Mutating a nanobody against an archaeal CRM domain-containing protein

The target was a CRM domain-containing protein from Archaea: MSALRKRDTKGSKFCAWCQEMKEIPANIRRMAHDRDFRVTLRIGRSGLSDAMYDELNAQLSSRKVVKIKINKGLTDEREERRQIFEEIAERTGSVLVDARGNVAIYWLK

The starting nanobody, numbered sequentially along its chain: QLQLVESGGGLVQAGGSMRLSCAASRNIDNVRTGWHRQAPGKQRELVAKILLKSIKYADSVKGRFTISRDNTKNTVYLQMNSLKVEDTAVYYCAAFDLSNSQDYWGQGTQVTVSS

Predicted structure:
């Protein structure tokens, strides 16, 4: 699933990454670029555990927009990291608003 | 705990093809899996790895080897074409489970390419 278009496989219904990007409100996009917007979840040596997803889902339910940072040791490949960030969005039912380096911002509509 | 069992190794003539399989004991949807090899007297080296839609190959095998995955069978494959004598090595299946940051290795399977 990427920003261009997505998943039209085996009865799957979706609109790709690119449709969701078009629907992001301007204030959400500005928040993503705000230098004072803090990381509130750091994914450390435990990895992408169930406990991590429980915490992220709780933060998304409460705040709607959450900034996370993943441990550099989880992956050293740019393409792999992009896939991980997209998987997190899928698993949480949220929108990936922005990703830079090891940092990503998610929005629960 | 994840167990990995390799199969498919053996003797093959140069220019030939061989397919290795690595059966995992549980779901590998979010597990980085791949193949490493170690030739006699050499360091173990990455051959290919796959996580989600991301695939990477060592330069020495690019265009000749193909990694693929069947998540319904929890199995990773390495299709090796245009084999060379220098591909002779013990091939190891390896995995890194992102959900707990743990590494797992198979026992290895010997691939011998004769000229």
């Amino acid at each position: 699933m990427s920003a261009l278009r997505k998943r039209d496989t085996k009865g799957s219904k979706f609109c790709a990454w690119c449709q969701e990007m078009k629907e992001i409100p301007a204030n959400i996009r500005r928040m993503a670029h705000d230098r004072d917007f803090r990381v509130t979840l750091r994914i450390g040596r435990s990895g992408l555990s169930d406990a991590m997803y429980d915490e992220l889902n709780a933060q998304l339910s409460s705040r709607k927009v959450v900034k996370i940072k993943i441990n550099k040791g989880l992956t050293d490949e740019r393409e792999e990291r992009r896939q991980i960030f997209e998987e997190i969005a899928e698993r949480t039912g949220s929108v990936l608003v922005d990703a830079r380096g090891n940092v990503a911002i998610y929005w629960l509509k | 705990q994840l167990q990995l069992v390799e199969s498919g190794g053996g003797l093959v003539q140069a220019g030939g093809s061989m397919r290795l399989s690595c059966a995992a004991s549980r779901n590998i949807d979010n597990v980085r899996t791949g193949w490493h090899r170690q030739a006699p007297g050499k360091q173990r080296e990455l051959v290919a790895k796959i996580l989600l839609k991301s695939i990477k190959y060592a330069d020495s095998v690019k265009g000749r080897f193909t990694i693929s995955r069947d998540n319904t069978k929890n199995t990773v494959y390495l299709q090796m074409n245009s084999l060379k004598v220098e591909d002779t090595a013990v091939y190891y299946c390896a995995a890194f489970d992102l959900s707990n940051s743990q590494d797992y290795w198979g026992q290895g399977t010997q691939v011998t390419v004769s000229s």

Every structure and binding outcome here was computed rather than measured.

Step 1 mutated binder serine 54 to tyrosine, and predicted binding showed a gain over the starting design. In CDR2, Ser54 had rested against the target's helical Glu79 and Glu80. The longer tyrosine kept those contacts and also lay against target Glu77 and hydrogen bonded to it, which probably outweighed some packing lost by binder Arg32 and Lys49. This became the baseline.

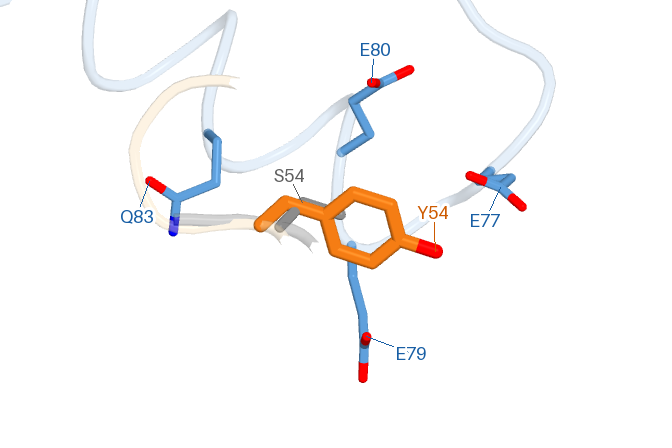
Serine 54 to tyrosine, with the old side chain gray, the new one orange, and target Glu77, Glu79, Glu80 and Gln83 blue. Only one of the repeated predictions is pictured each time, with dashes for its possible hydrogen bonds; only those that persist from model to model count as bonds in the text.

In step 2, changing binder asparagine 100 to leucine hurt predicted binding. Both side chains at this CDR3 position only grazed target Arg45 and Ser46. Binder Ser99 gained a hydrogen bond to the backbone of target Leu48, but leucine may have left a hydrophobic group with little to bury it.

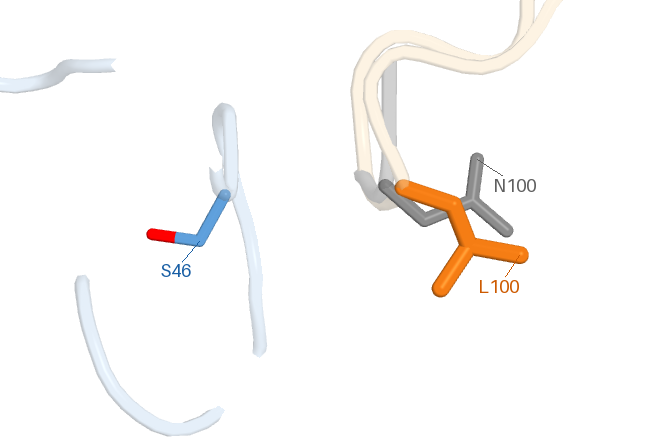
Asparagine 100 to leucine beside target Ser46.

Step 3 mutated binder lysine 53 to asparagine, phenylalanine 96 to arginine and serine 101 to glycine, and the prediction made the binder worse at holding the target. Asn53 exchanged packing against target Gln83 for a backbone hydrogen bond, Arg96 bonded to the backbone of target Gly73 and Leu74, and new salt bridges formed nearby. However, position 101 lost its bond to target Arg45, binder Arg32 lost its bond to target Leu74, and binder Leu98 stopped packing against target Leu48. The losses apparently mattered more.

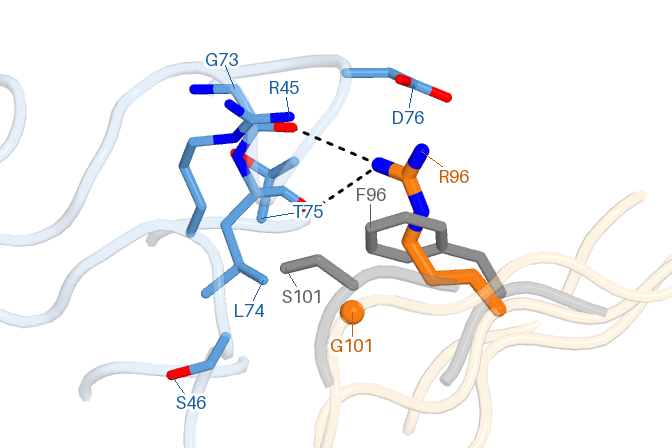
Phenylalanine 96 to arginine and serine 101 to glycine near target Arg45, Gly73 and Leu74, with the old binder laid onto the new pose.

Step 4, binder lysine 49 to asparagine, leucine 51 to lysine and phenylalanine 96 to leucine, was expected to weaken binding greatly. No reliable complex emerged. Lys49 had formed a salt bridge with target Glu77 and Leu51 had sat against target Glu80 and Ile84, so lost charge pairing and hydrophobic packing were plausible causes.

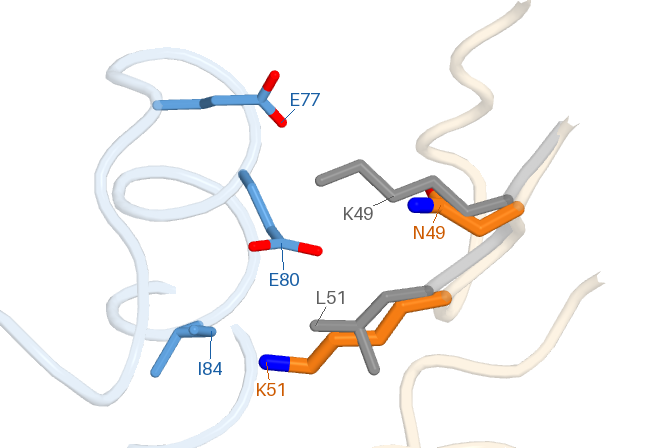
Leucine 51 to lysine and lysine 49 to asparagine, overlaid on the earlier pose near target Glu77, Glu80 and Ile84.

After step 5 changed binder lysine 53 to asparagine, leucine 98 to aspartate and serine 101 to phenylalanine, modelled affinity was far lower. The variant could not be placed with confidence. Leu98 had nestled among target Leu48, Leu74 and Ile84, where burying a carboxylate would probably be costly, though its effect was not isolated.

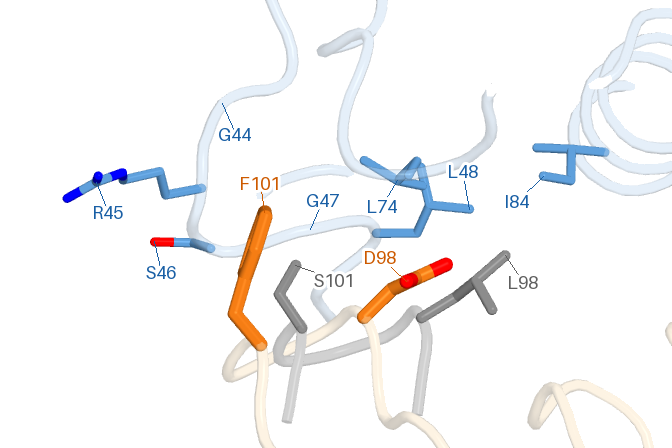
Leucine 98 to aspartate and serine 101 to phenylalanine, overlaid on the earlier pose near target Arg45, Leu48, Leu74 and Ile84.

Step 6 examined binder asparagine 30 to isoleucine, lysine 49 to aspartate and leucine 51 to aspartate, and the computed result was a large loss against the baseline. The binding geometry was uncertain. In the earlier arrangement, the aspartates would have faced target Glu77 and Glu80, suggesting repulsion in place of a salt bridge and packing.

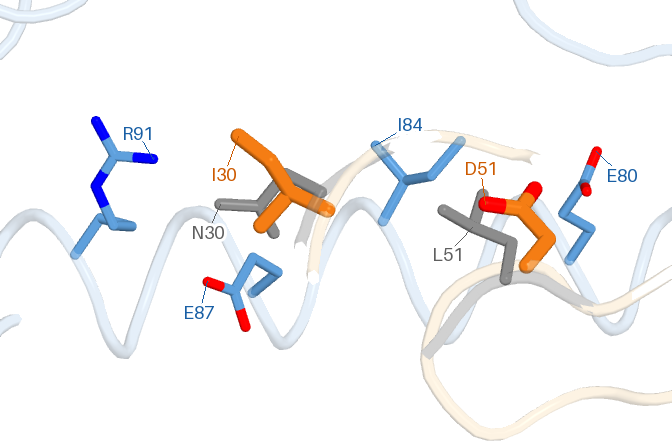
Asparagine 30 to isoleucine and leucine 51 to aspartate, overlaid on the earlier pose near target Glu80, Ile84, Glu87 and Arg91.

In step 7, changing binder asparagine 30 to valine, phenylalanine 96 to arginine and leucine 98 to methionine helped predicted binding. Val30 in CDR1 settled against target Glu87, which asparagine had only brushed, and Arg96 turned a marginal contact into a hydrogen bond to the backbone of target Gly73. Met98 no longer packed against target Leu48 but kept their backbone bond and its contacts with target Leu74 and Ile84. Binder Arg32 traded its bond to target Leu74 for a salt bridge with Asp76, and binder Lys49 gained one with target Glu80. No single mutation could be credited, and all three entered the baseline.

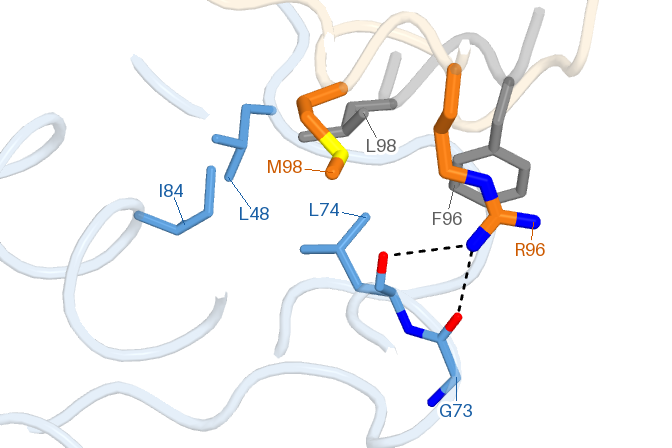
Leucine 98 to methionine and phenylalanine 96 to arginine with target Leu48, Gly73, Leu74 and Ile84.

According to the prediction for step 8, leucine 52 to asparagine made the binder worse at holding the target. Leu52 had spanned target Gln83 and Glu87, a helical turn apart, whereas asparagine met only Gln83. The polar side chain seemed to cover the helix less well.

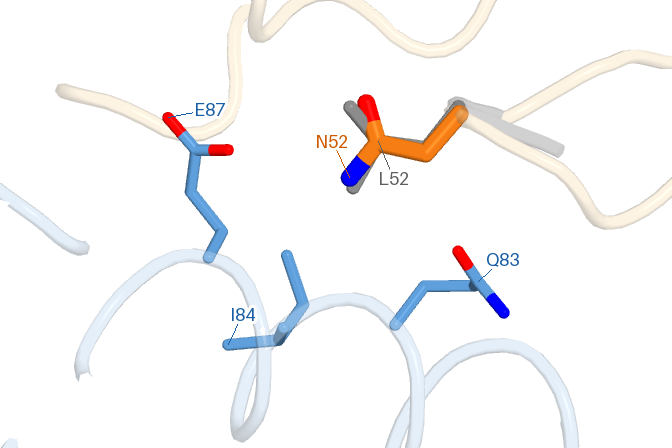
Leucine 52 to asparagine with target Gln83, Ile84 and Glu87.

Step 9, binder lysine 53 to arginine, lysine 56 to threonine and serine 99 to arginine, was expected to weaken binding. Arg53 approached the like charge of target Arg5, Thr56 lost the salt bridge to target Glu77, and Arg99 leaned on target Leu48 without serine's backbone bond to target Ser49. Any of these could have contributed.

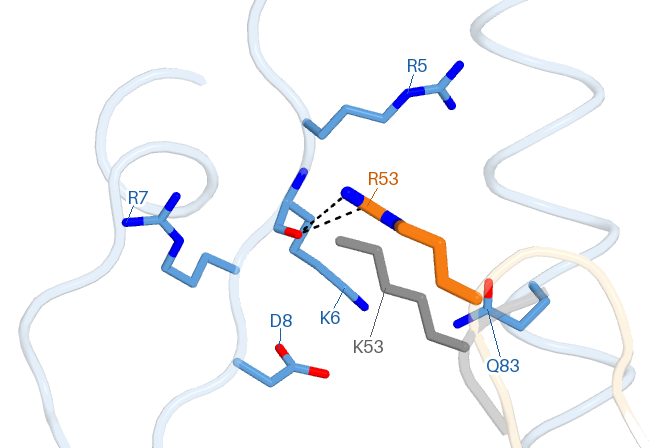
Lysine 53 to arginine near target Arg5, Lys6, Arg7, Asp8 and Gln83.

After step 10 mutated binder leucine 51 to aspartate and serine 99 to isoleucine, computed affinity was far lower. There was no dependable pose to inspect. An acid again replaced the leucine beside target Glu80 and Ile84, although the branched isoleucine might also have disturbed the backbone pairing with target Ser49.

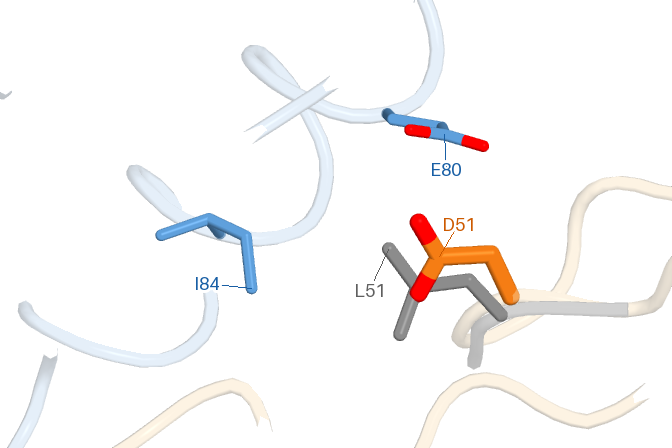
Leucine 51 to aspartate, overlaid on the earlier pose near target Glu80 and Ile84.

Step 11 tested binder tyrosine 54 to threonine, and the result was a large loss in predicted binding. Threonine still touched target Glu79 and Glu80 and bonded to the Glu79 backbone, but gave up tyrosine's contacts with target Glu77 and Gln83. Binder Met98 also lost its packing against target Ile84. As in step 1, the ring's reach appeared to offer something a short hydroxyl side chain could not.

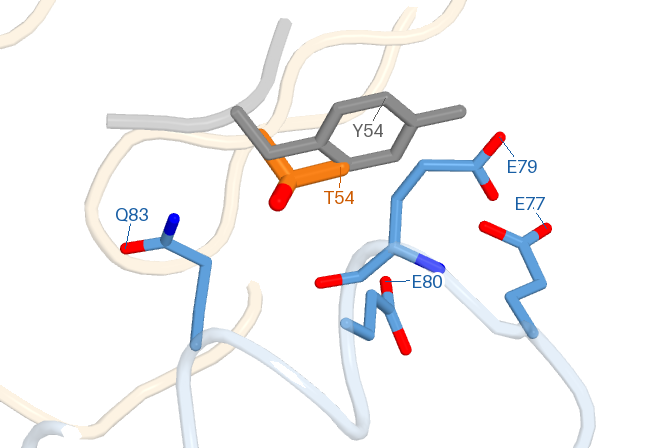
Tyrosine 54 to threonine with target Glu77, Glu79, Glu80 and Gln83.

In step 12, changing binder lysine 56 to asparagine, serine 99 to leucine and serine 101 to asparagine hurt predicted binding badly. The old residues had supplied a salt bridge to target Glu77 and hydrogen bonds to the target backbone at Ser49 and Arg45. The new pose was too uncertain to show what remained.

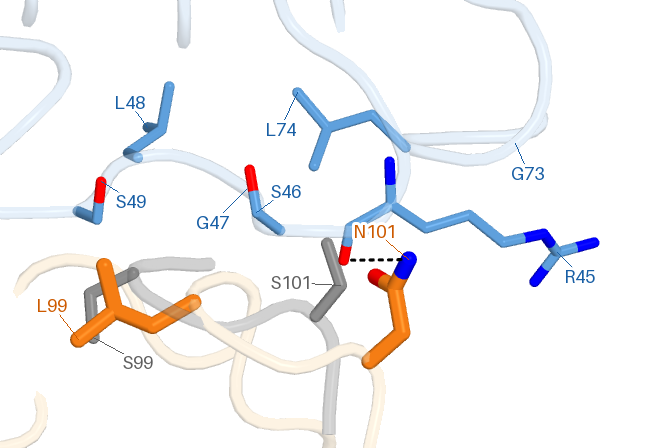
Serine 99 to leucine and serine 101 to asparagine near target Arg45, Leu48, Ser49 and Leu74.

The prediction for step 13, serine 101 to leucine, left the binder about as good at holding the target. A hydrogen bond to the backbone of target Arg45 gave way to packing against target Arg45, Gly47 and Leu74, apparently an even trade. The baseline kept serine.

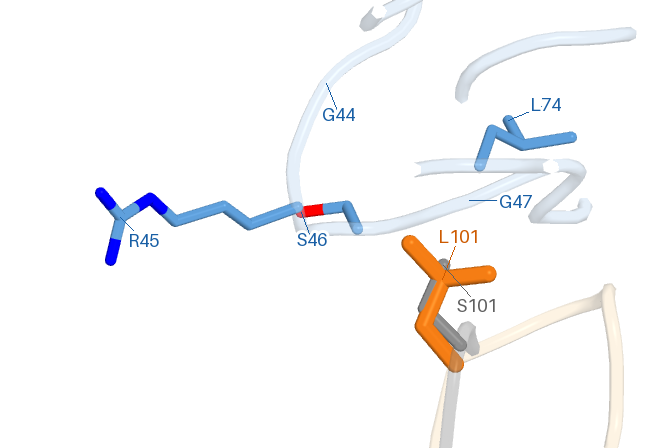
Serine 101 to leucine with target Arg45, Gly47 and Leu74.

Step 14, binder leucine 52 to asparagine, serine 99 to tyrosine and serine 101 to lysine, was expected to weaken binding sharply. No trustworthy arrangement was found. Asn52 had already been unfavorable alone, while tyrosine might have crowded the target loop and lysine might have been repelled by target Arg45.

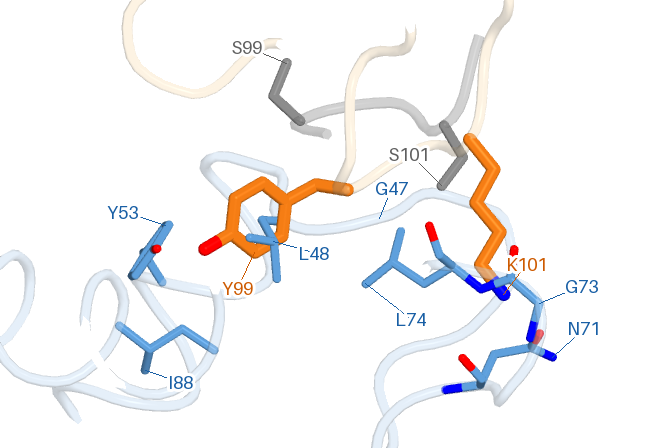
Serine 99 to tyrosine and serine 101 to lysine, overlaid on the earlier pose near target Gly47, Leu48, Tyr53 and Leu74.

After step 15 changed binder valine 30 to tryptophan and leucine 52 to valine, modelled affinity was far lower. Both old residues had rested on target Glu87. Too much bulk at 30 or too little reach at 52 could have been responsible, but the model gave no reliable placement to judge from.

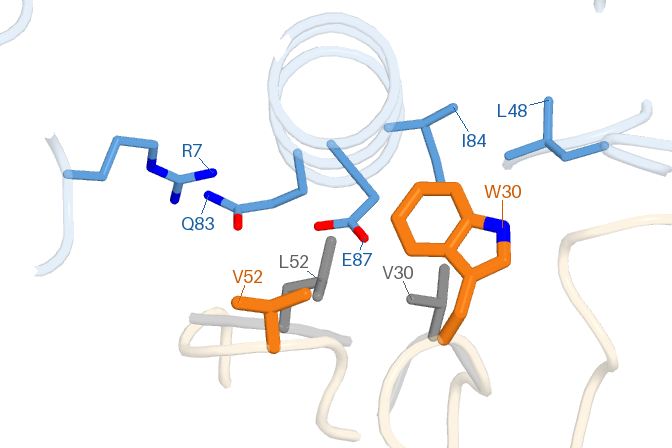
Valine 30 to tryptophan and leucine 52 to valine, overlaid on the earlier pose near target Gln83, Ile84 and Glu87.

Step 16 examined binder leucine 51 to phenylalanine, leucine 52 to isoleucine and arginine 96 to phenylalanine, and computed binding fell below the baseline. Phe51 added contact with target Gln83, but Ile52 lost target Glu87 and Phe96 lost the bond to target Gly73. The salt bridges from binder Arg32 to target Asp76 and from binder Lys49 to target Glu80 also disappeared, and extra packing seemingly did not compensate.

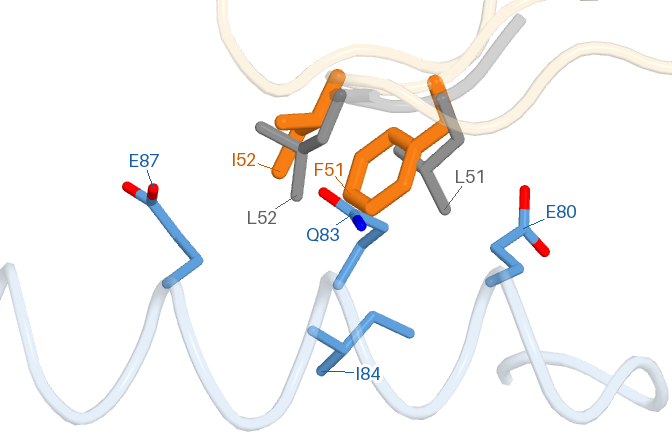
Leucine 51 to phenylalanine and leucine 52 to isoleucine with target Glu80, Gln83, Ile84 and Glu87.

In step 17, changing binder leucine 51 to tyrosine hurt predicted binding severely. The ring kept leucine's contacts with target Glu80 and Ile84 and added Gln83, while binder Lys49 lost its salt bridge to target Glu80. An aromatic here may have interfered with that pairing, though the contacts did not fully explain so large a drop.

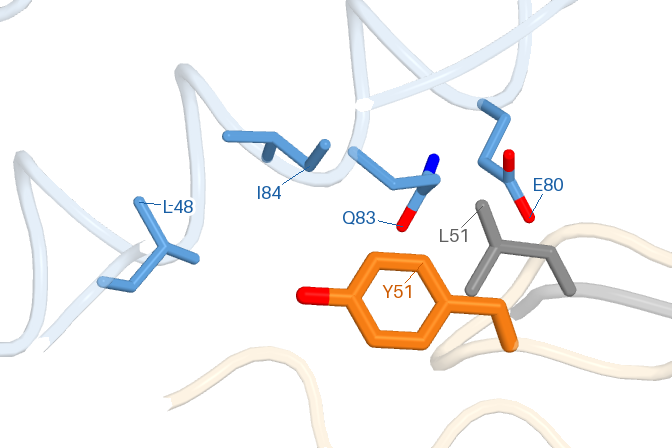
Leucine 51 to tyrosine with target Leu48, Glu80, Gln83 and Ile84.

According to the prediction for step 18, lysine 53 to asparagine with serine 101 to glycine made the binder better at holding the target. Asn53 kept the backbone bond to target Gln83, Gly101 gave up the bond to target Arg45, and binder Leu51 gained contact with target Gln83. These small shifts did not clearly explain the gain. Both mutations had been part of the loss in step 3, whose variant differed from this one only in lacking Val30 and Met98, so the surrounding sequence seemed to matter. Both joined the baseline.

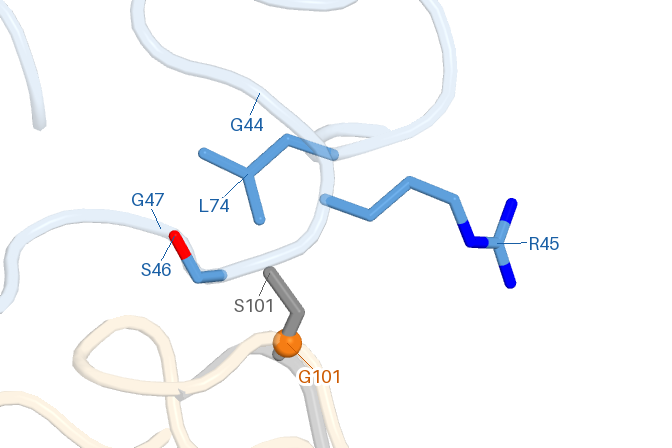
Serine 101 to glycine near target Arg45, Ser46 and Leu74.

Step 19, binder serine 99 to phenylalanine, was expected to weaken binding greatly. Serine's backbone had paired with target Ser49, whereas phenylalanine's paired with target Leu48, which the residue also pressed against. The bulky ring probably shifted how CDR3 met this loop.

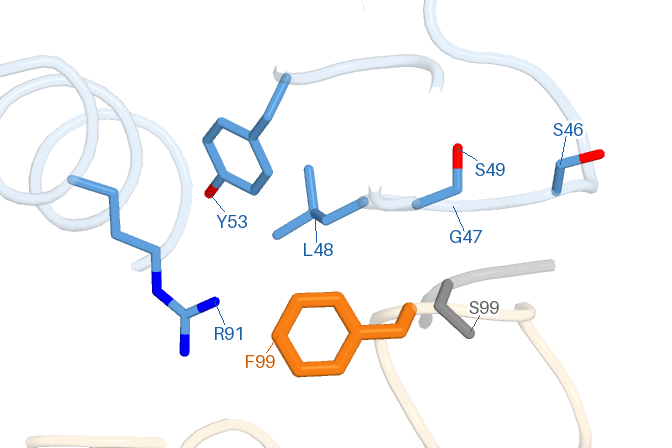
Serine 99 to phenylalanine near target Leu48, Ser49, Tyr53 and Arg91.

The best design came from step 18 and was predicted to bind far better than the start, with a confidently modelled interface. It carried Val30, Asn53, Tyr54, Arg96, Met98 and Gly101: QLQLVESGGGLVQAGGSMRLSCAASRNIDVVRTGWHRQAPGKQRELVAKILLNYIKYADSVKGRFTISRDNTKNTVYLQMNSLKVEDTAVYYCAARDMSNGQDYWGQGTQVTVSS

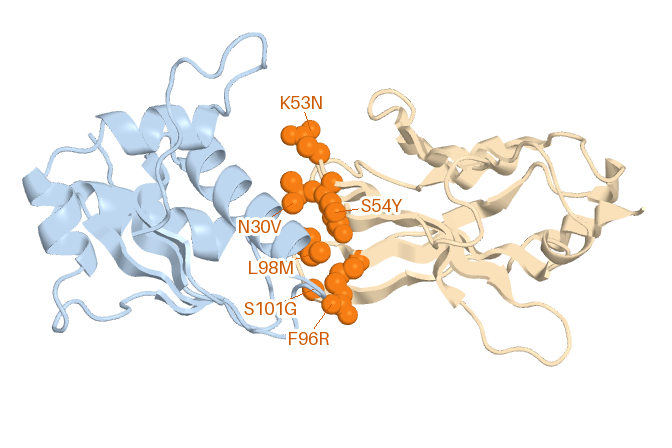
The final complex, with the target pale blue, the binder pale orange, and side chains that differ from the start as orange spheres.

Overall, the predictions favored positive binder residues at 32, 49 and 56 facing the acidic patch of target Asp76, Glu77 and Glu80. Along the target helix they favored binder Tyr54, Leu51 and Leu52, each supported by a single mutation, with Val30 beside target Glu87. In CDR3 they favored a hydrophobic residue at 98 against target Leu74 and Ile84, and small Ser99 and polar Asn100 pairing with the target loop's backbone. Binder Arg96 reached the backbone of target Gly73 and Leu74, though it, like Val30, Asn53, Met98 and Gly101, was favored only in combination. Position 101 accepted serine, leucine or glycine.

The predictions argued against tyrosine at binder position 51, asparagine at 52, a short side chain at 54, bulk at 99 and leucine at 100. Less directly, the combined mutations argued against placing charges at 51 or 98 and against removing the lysines that faced the acidic patch.